# Designing a nanobody against a YCII-related domain-containing protein

Target, a YCII-related domain-containing protein: MKKTFFMKLIPPRSTFAHDMTDAEKAIMQEHIFYWKVLIQKGICITFGPVLDPAGVYGVAIVRIDDESQLAAIEANDPSVKHGVNKFESFPMIATFE

Starting nanobody, numbered sequentially along the chain: EVQLVESGGGLVEAGGSLRLSCVASGLTDSIVMMAWFRQVPGQEREFVSHIIVIGDRTYYADSVKGRFTISRDNAKNAMYLQMNELKPDDTAVYYCAAYVYEEGRVYGGYFYVFWGQGTQVTVSS

In silico complex, binder last:
């Protein structure tokens, strides 16, 4: 049975949505493409920015067969590889339509 | 495309008040957040305040908290910045920004950001 995980993408600063450098913008383009591929593979259910007024952060919801896959998914994210963002992730009990 | 026009800037004595307006036009249904920034020549742009369109939740830079109030009028596609107890340090060009999210767009991070041309605020001592 597939397991669901909530994955919070923590930006390097609370103002990240407002003040990305050109290098950070380029890395975030790679990050968005990475997650679009995971959606196409059926691994990622949904991803995007959460509009928290105290600081925009990213989220992804994934469904995978094996919890050990989670570490690889996190590590292969370009924004994590370049040290821009990091994940804080948790198992999630999800209801689907 | 989104176009933004700021107005309401001007010269005011310290302790006075001004109200800035930013009117959005074009494909405004895709705007998810709006913000005010300010810039003094020779300095980097400084965040002032933003408002999240869904629910009108607000956040302020510490330097303006308690003196400035951001608000929106949905019917007019307008955002406002009420600036009270103005100080000479508030002198700057004030810019309106609108943050657009489109699922198929992979340019410059999560949001595509549109900017107004700015309005000058000058606070005399």
């Amino acid at each position: 049975m597939k397991k669901t995980f909530f994955m919070k993408l923590i930006p390097p600063r609370s103002t990240f949505a407002h003040d990305m450098t050109d290098a950070e913008k380029a890395i975030m383009q790679e990050h968005i493409f990475y997650w679009k591929v995971l959606i196409q593979k059926g691994i990622c259910i949904t991803f995007g920015p959460v509009l928290d007024p105290a600081g925009v952060y990213g989220v992804a919801i994934v469904r995978i067969d094996d919890e050990s896959q989670l570490a690889a998914i996190e590590a292969n994210d370009p924004s994590v590889k370049h040290g821009v963002n990091k994940f804080e992730s948790f198992p999630m009990i999800a209801t689907f339509e | 495309e989104v176009q933004l026009v700021e107005s309401g800037g001007g010269l005011v004595e310290a302790g006075g008040s001004l109200r800035l307006s930013c009117v959005a036009s074009g494909l405004t249904d895709s705007i998810v957040m709006m913000a005010w920034f300010r810039q003094v020549p020779g300095q980097e742009r400084e965040f002032v305040s933003h408002i999240i369109v869904i629910g009108d939740r607000t956040y302020y830079a510490d330097s303006v908290k308690g003196r400035f109030t951001i608000s929106r009028d949905n019917a007019k596609n307008a955002m406002y910045l009420q600036m009270n107890e103005l100080k000479p340090d508030d002198t700057a060009v004030y810019y309106c920004a609108a943050y657009v999210y489109e699922e198929g767009r992979v340019y410059g991070g999560y949001f595509y950001v549109f900017w107004g041309q700015g309005t000058q605020v000058t606070v005399s001592s």

All structures and binding effects here are computed rather than measured.

## CDR2 and the aromatic residues of CDR3

Step 1. The binder's Tyr59 rests on target Pro53 and Ala54, while its Tyr110 touches target Met28, Ile32, Gly48 and Pro49 and hydrogen-bonds to His31. Is binding preserved, improved or reduced following Tyr59Trp and Tyr110Trp?

Prediction: Improved, so this variant becomes the parent for the next step. Trp59 keeps the same partners. Trp110 gives up His31, Ile32 and Gly48 but adds target Phe16, Ala17, Met20, Val56 and Tyr57. Its larger ring probably fills this hydrophobic pocket better, though neither substitution is tested alone.

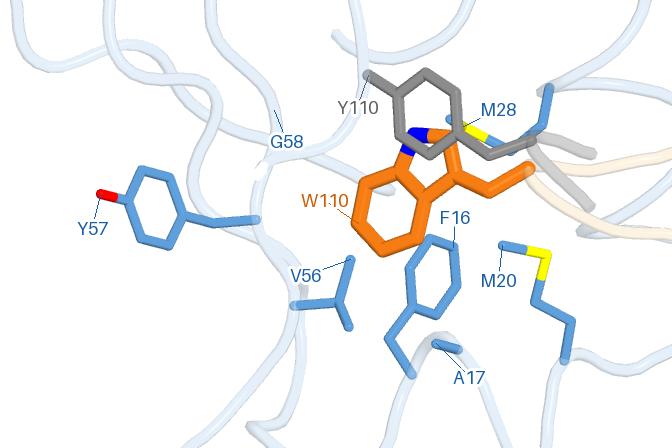
Tyr110Trp near target Phe16, Met20, Met28 and Tyr57, with the old side chain gray, the new one orange and target residues blue. Only one of the repeated predictions is pictured each time, with dashes for its possible hydrogen bonds; the description keeps to bonds found in a majority of the models.

Step 2. Binder Arg57 touches target Pro53, while binder Glu102 and Glu103 make no steady contact. Do Arg57Ser, Glu102Asp and Glu103Val give a better, worse or equivalent binder?

Prediction: A better binder, and the new parent. Ser57 still touches Pro53 and Asp102 stays free. Val103 now lies against target Lys36, plausibly using the hydrocarbon part of the lysine.

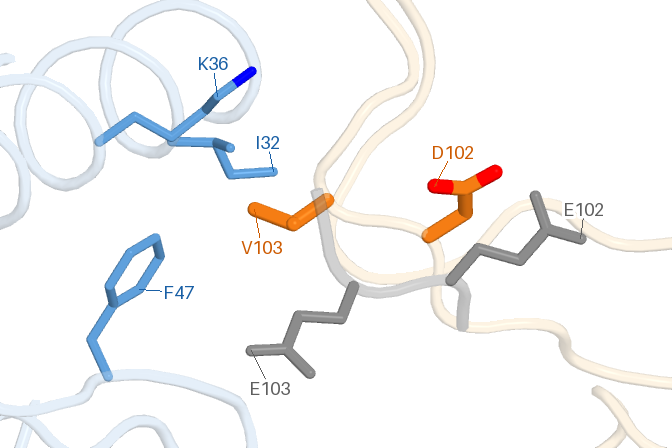
Glu103Val and Glu102Asp with target Ile32, Lys36 and Phe47, the old binder overlaid on the new pose.

Step 3. Binder Ile52 contacts target Leu51 and Pro53, Tyr99 packs against and hydrogen-bonds to target His18, and Tyr101 meets target Pro49. How does the Ile52Thr, Tyr99Phe, Tyr101His variant compare with the parent?

Prediction: It binds far more weakly, with no reliable pose, and the parent stays. Phenylalanine lacks tyrosine's hydrogen-bonding hydroxyl, and the other substitutions make nonpolar contacts more polar. Any of these could matter.

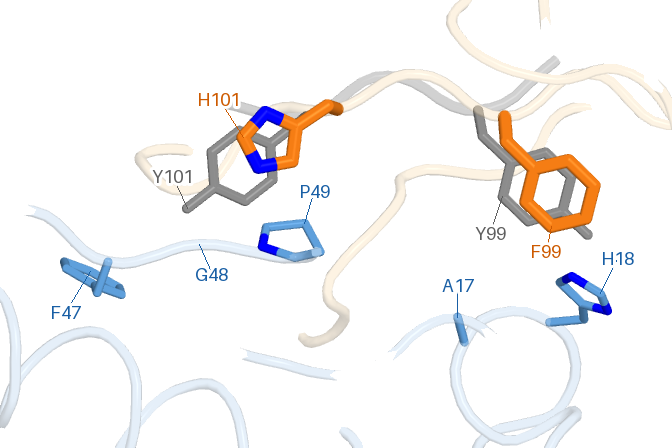
Tyr99Phe and Tyr101His with target His18 and Pro49.

Step 4. Binder Tyr107 grazes target Gln29, Trp110 fills its pocket, here including target Pro11, and Phe111 covers target Ala17, Pro49, Leu51 and Val56. What happens to binding following Tyr107Leu, Trp110Leu and Phe111Trp?

Prediction: Greatly reduced, so the parent stands. Leu107 remains peripheral, Leu110 only brushes target Lys25, Gln29 and Ile32, and Trp111 keeps just Ala17 and Leu51. The emptied pocket is a likely cause.

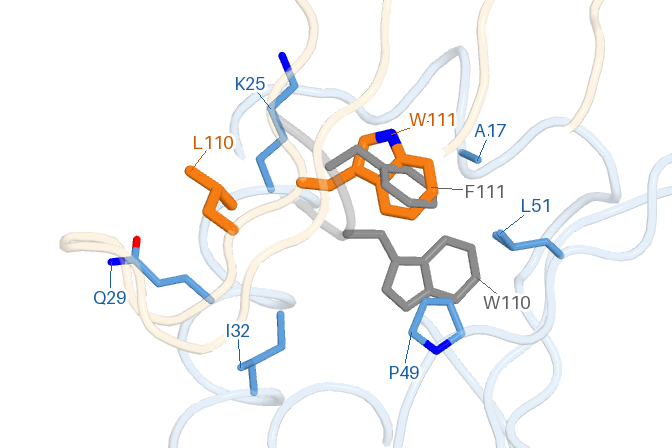
Trp110Leu and Phe111Trp with target Ala17, Gln29, Pro49 and Leu51, the old binder overlaid on the new pose.

Step 5. Binder Ile52 sits on target Leu51 and Pro53, and Val103 on target Lys36. Evaluate Ile52Trp with Val103Asp: better, worse or equivalent?

Prediction: A much worse binder, and it is dropped. No dependable pose emerges. Tryptophan may be too bulky here, and aspartate removes valine's nonpolar surface.

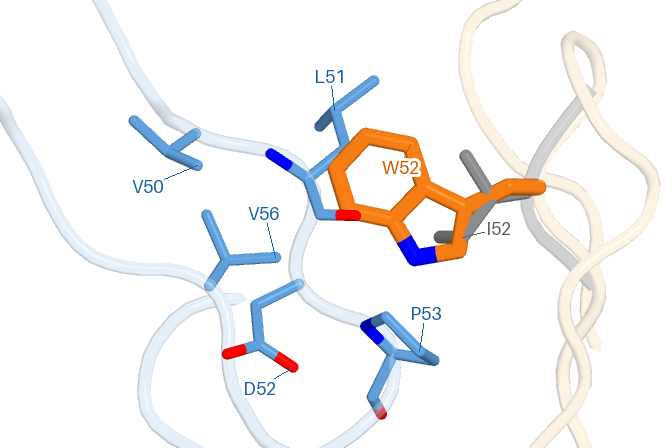
Ile52Trp with target Leu51, Pro53 and Val56, the variant overlaid on the parent's pose.

## Target His18 and the rim of the interface

Step 6. Binder Tyr99 hydrogen-bonds to target His18, and Gly108 lightly touches target Lys25 and Gln29. How does the Tyr99Trp, Gly108Leu variant bind relative to the parent?

Prediction: Far more weakly, leaving the parent in place. Trp99 still touches His18 but hydrogen-bonds to the target's Ala17 backbone instead, and Leu108 only skims Gln29. Binder Met33 loses His18, and Trp110 loses target Pro11 and Ala17, suggesting that the added bulk disturbs neighbouring contacts.

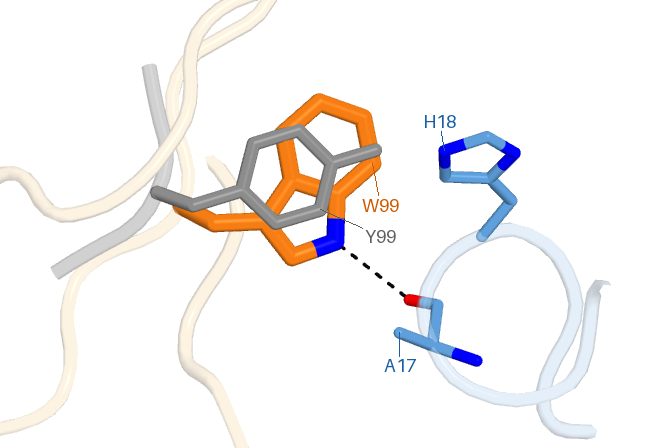
Tyr99Trp beside target Ala17 and His18.

Step 7. Binder Ile52 contacts target Leu51 and Pro53, while Thr58 just reaches target Pro53 and Gly104 just reaches target Lys36. Is binding preserved, improved or reduced following Ile52Val, Thr58Trp and Gly104Leu?

Prediction: Reduced, so the parent is kept. All three positions keep their partners, and the larger side chains gain nothing. Binder Met33 loses target His18, but the contacts otherwise explain little.

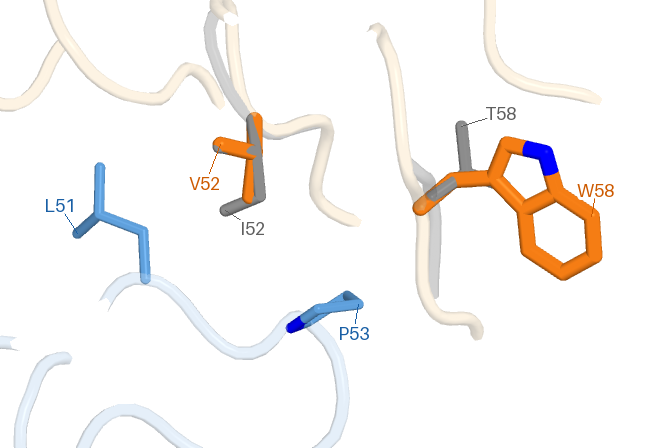
Ile52Val and Thr58Trp with target Leu51 and Pro53.

Step 8. Binder Thr58 and Gly104 lie at the fringe, by target Pro53 and Lys36, and Tyr99 holds target His18. Do Thr58Leu, Tyr99Asn and Gly104Trp make a better, worse or equivalent binder?

Prediction: A much worse binder, lacking a trustworthy pose, and it is discarded. Asparagine is probably too short to replace tyrosine at His18, though the two enlargements may contribute.

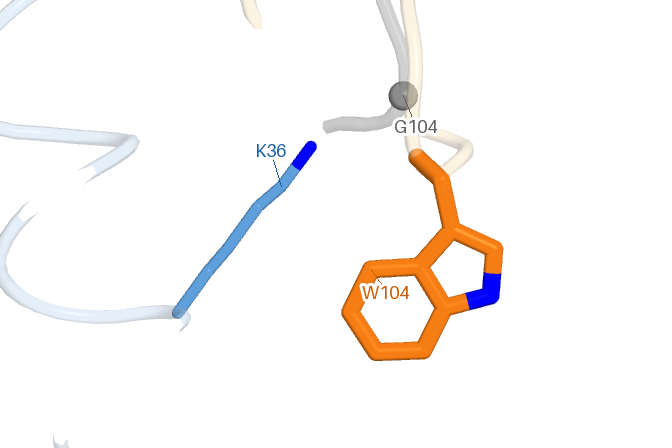
Gly104Trp near target Lys36.

## CDR3 along the target's helix and pocket

Step 9. Binder Ser57 touches target Pro53, Tyr107 grazes target Gln29, and Phe111 spans target Ala17, Pro49, Leu51 and Val56. How does the Ser57Ile, Tyr107Phe, Phe111Gly variant compare with the parent?

Prediction: It binds far more weakly and is set aside. No pose is convincing. Removing the ring at 111 from its hydrophobic patch is the likeliest reason.

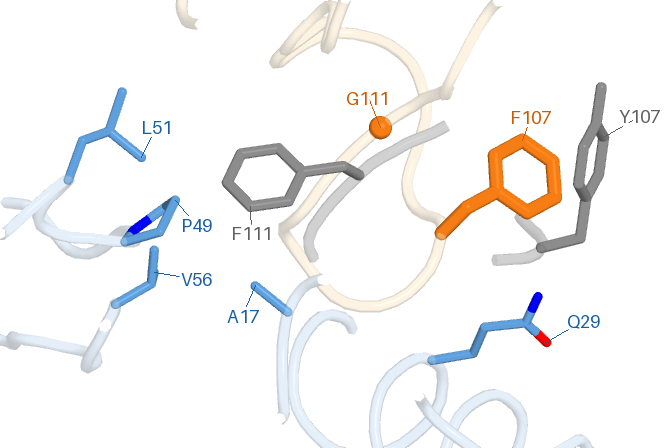
Phe111Gly and Tyr107Phe with target Ala17, Gln29, Pro49, Leu51 and Val56.

Step 10. Binder Tyr107 lies by target Gln29, Gly109 brushes target Met20, Lys25, Met28 and Ile32, and Trp110 occupies the pocket. How does binding respond to Tyr107Glu, Gly109Asn and Trp110Arg?

Prediction: Greatly reduced, with no credible pose, and the parent remains. A charged arginine presumably suits the nonpolar pocket poorly.

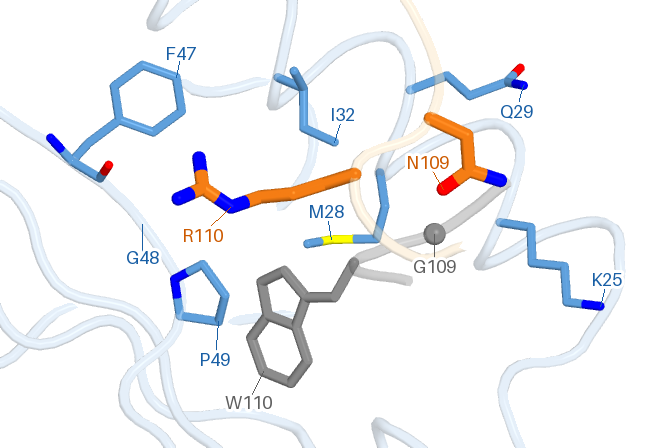
Trp110Arg and Gly109Asn with target Met28, Ile32 and Pro49, the variant overlaid on the parent's pose.

Step 11. Binder Tyr99 engages target His18, Tyr107 skims target Gln29, and Trp110 sits in the pocket. Evaluate Tyr99Ile, Tyr107His and Trp110Leu: better, worse or equivalent?

Prediction: A much worse binder, and it is not kept. The pose shifts. Ile99 touches His18 without a hydrogen bond, His107 makes only glancing contacts, and Leu110 rests on target Met28, Gln29 and Ile32. Weakening two anchors together probably explains the loss.

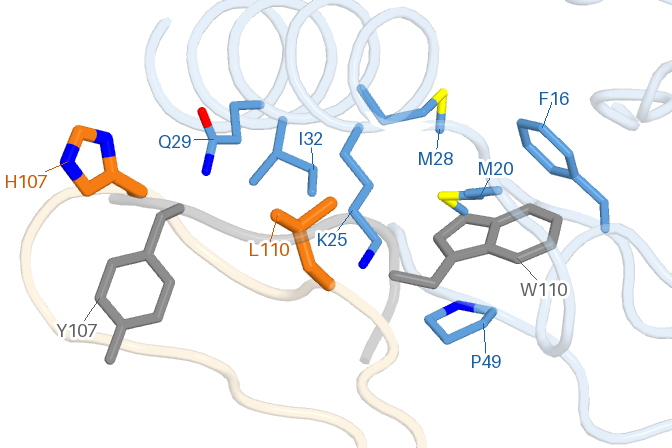
Trp110Leu and Tyr107His with target Phe16, Met20, Met28, Gln29 and Ile32.

Step 12. Binder Tyr99 bonds to target His18, while Gly108 and Gly109 lie lightly against the target helix around Lys25. How does the Tyr99Asp, Gly108Ile, Gly109Asp variant bind relative to the parent?

Prediction: Far more weakly, so the parent carries on. In a shifted pose, Ile108 meets target Ile32 but neither aspartate finds a steady partner. Binder His50 loses its packing on His18, and Val103 leaves target Lys36. The missing tyrosine and a crowded loop are both plausible causes.

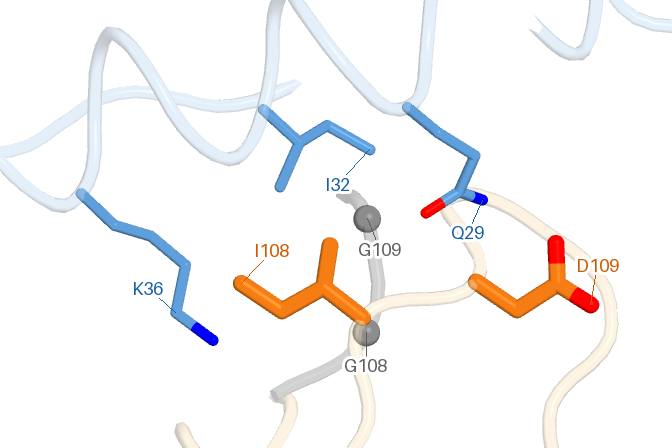
Gly108Ile and Gly109Asp with target Gln29, Ile32 and Lys36, the old binder overlaid on the new pose.

Step 13. Binder Gly104 is in faint contact with target Lys36, Tyr107 with target Gln29, and Gly108 with target Lys25 and Gln29. Is binding preserved, improved or reduced following Gly104Asp, Tyr107Asp and Gly108Ala?

Prediction: Improved, making this the parent. Asp104 forms a salt bridge with Lys36, and Asp107 and Ala108 make backbone hydrogen bonds to Gln29. Binder Val103 gains target Ile32 and Met33 gains target Val56, though Trp110 loses target Pro11. Charge pairing and a better-seated loop probably both help.

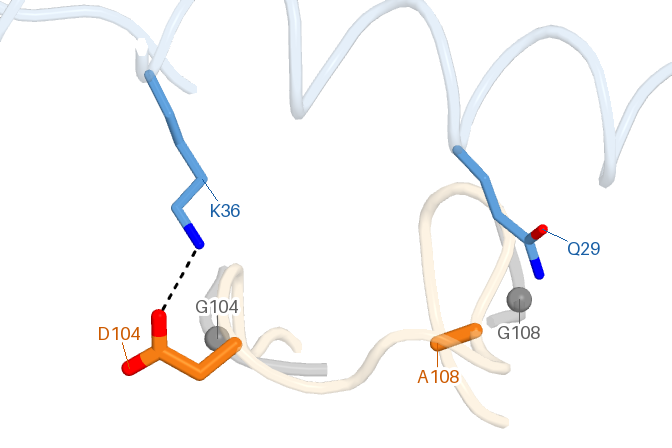
Gly108Ala and Gly104Asp with target Gln29 and Lys36.

Step 14. Binder Trp59 covers target Pro53 and Ala54, Val103 contacts target Ile32, Lys36 and Phe47, and Ala108 bonds to target Gln29. Do Trp59Tyr, Val103Glu and Ala108Gly give a better, worse or equivalent binder?

Prediction: A worse binder, so the parent holds. Tyr59 keeps its partners, but Glu103 retains only a backbone hydrogen bond to Lys36. Positions 107 and 108 both lose their bonds to Gln29. Less nonpolar packing and a looser loop may be responsible.

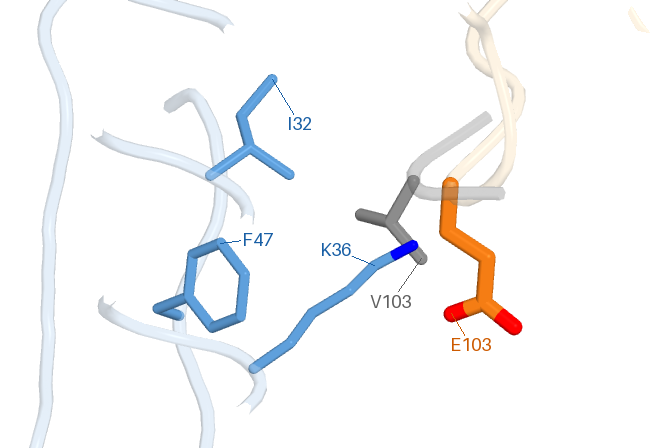
Val103Glu with target Ile32, Lys36 and Phe47.

Step 15. Binder Asp107 and Ala108 hydrogen-bond to target Gln29, and Trp110 fills the pocket. How does the Asp107Thr, Ala108Gln, Trp110Phe variant compare with the parent?

Prediction: It binds more weakly and is dropped. Both bonds disappear, although Gln108 meets target Lys25. Phe110 reaches only target Met28 and Pro49, suggesting that a single ring underfills the pocket.

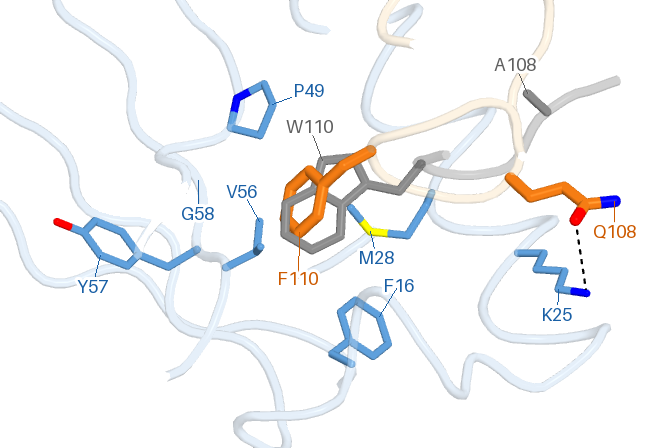
Trp110Phe and Ala108Gln with target Phe16, Lys25, Met28 and Pro49.

Step 16. Binder Trp110 and Phe111 together cover the surface around target Ala17, Pro49 and Val56. What happens to binding following Trp110Met and Phe111His?

Prediction: Greatly reduced, and the parent is retained. The pose shifts, Met110 has no steady contact, and His111 moves to target Met20 and Ile32. Binder Asp104 also loses its salt bridge. The original aromatic pair appears to hold the loop in place.

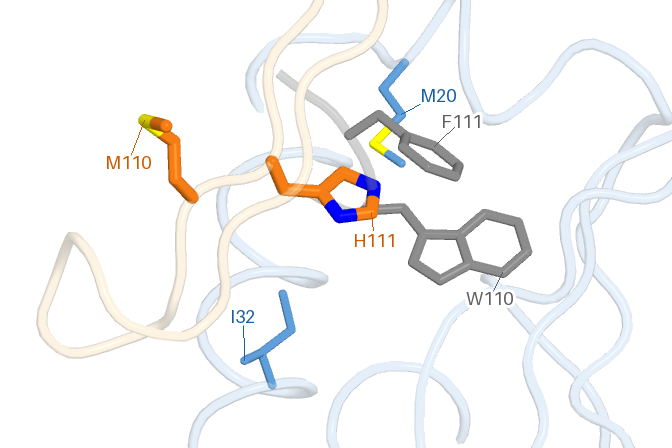
Trp110Met and Phe111His with target Met20 and Ile32, the old binder overlaid on the new pose.

## What this target wants from a binder

The best design comes from step 13 and carries the substitutions of steps 1, 2 and 13. It is predicted to bind far better than the start, with a confidently modelled interface.

Final sequence: EVQLVESGGGLVEAGGSLRLSCVASGLTDSIVMMAWFRQVPGQEREFVSHIIVIGDSTWYADSVKGRFTISRDNAKNAMYLQMNELKPDDTAVYYCAAYVYDVDRVDAGWFYVFWGQGTQVTVSS

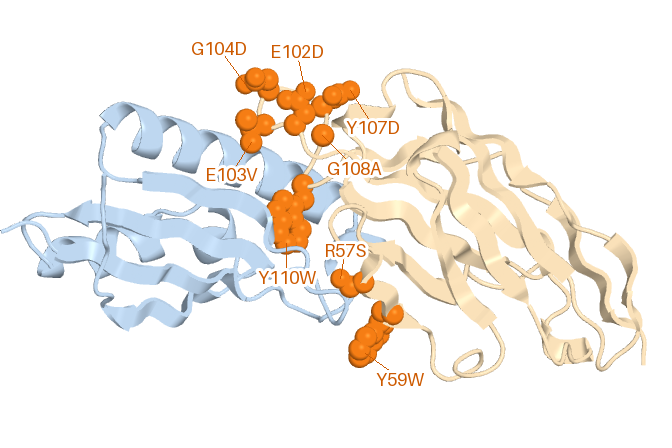
The final complex, with the target pale blue, the binder pale orange and side chains that differ from the start as orange spheres.

The predictions favor large aromatics at the centre: binder Trp110 in the pocket lined by target Phe16, Met20, Met28 and Tyr57, and Phe111 over target Pro49, Leu51 and Val56. They favor Tyr99 hydrogen-bonding to target His18, which binder Met33, Phe37, Phe47 and His50 also surround. Binder Ile52 and Trp59 supply nonpolar contact around target Pro53.

Along the target helix, they favor compact side chains: nonpolar Val103, acidic Asp104 opposite target Lys36, and Asp107 and Ala108 with backbone bonds to target Gln29.

They disfavor smaller or charged residues at binder position 110, replacing Tyr99 or Phe111, an acid at 103, and bulk at 52, 58, 104 or 108. Because every step combines substitutions, each preference for a single position remains an inference.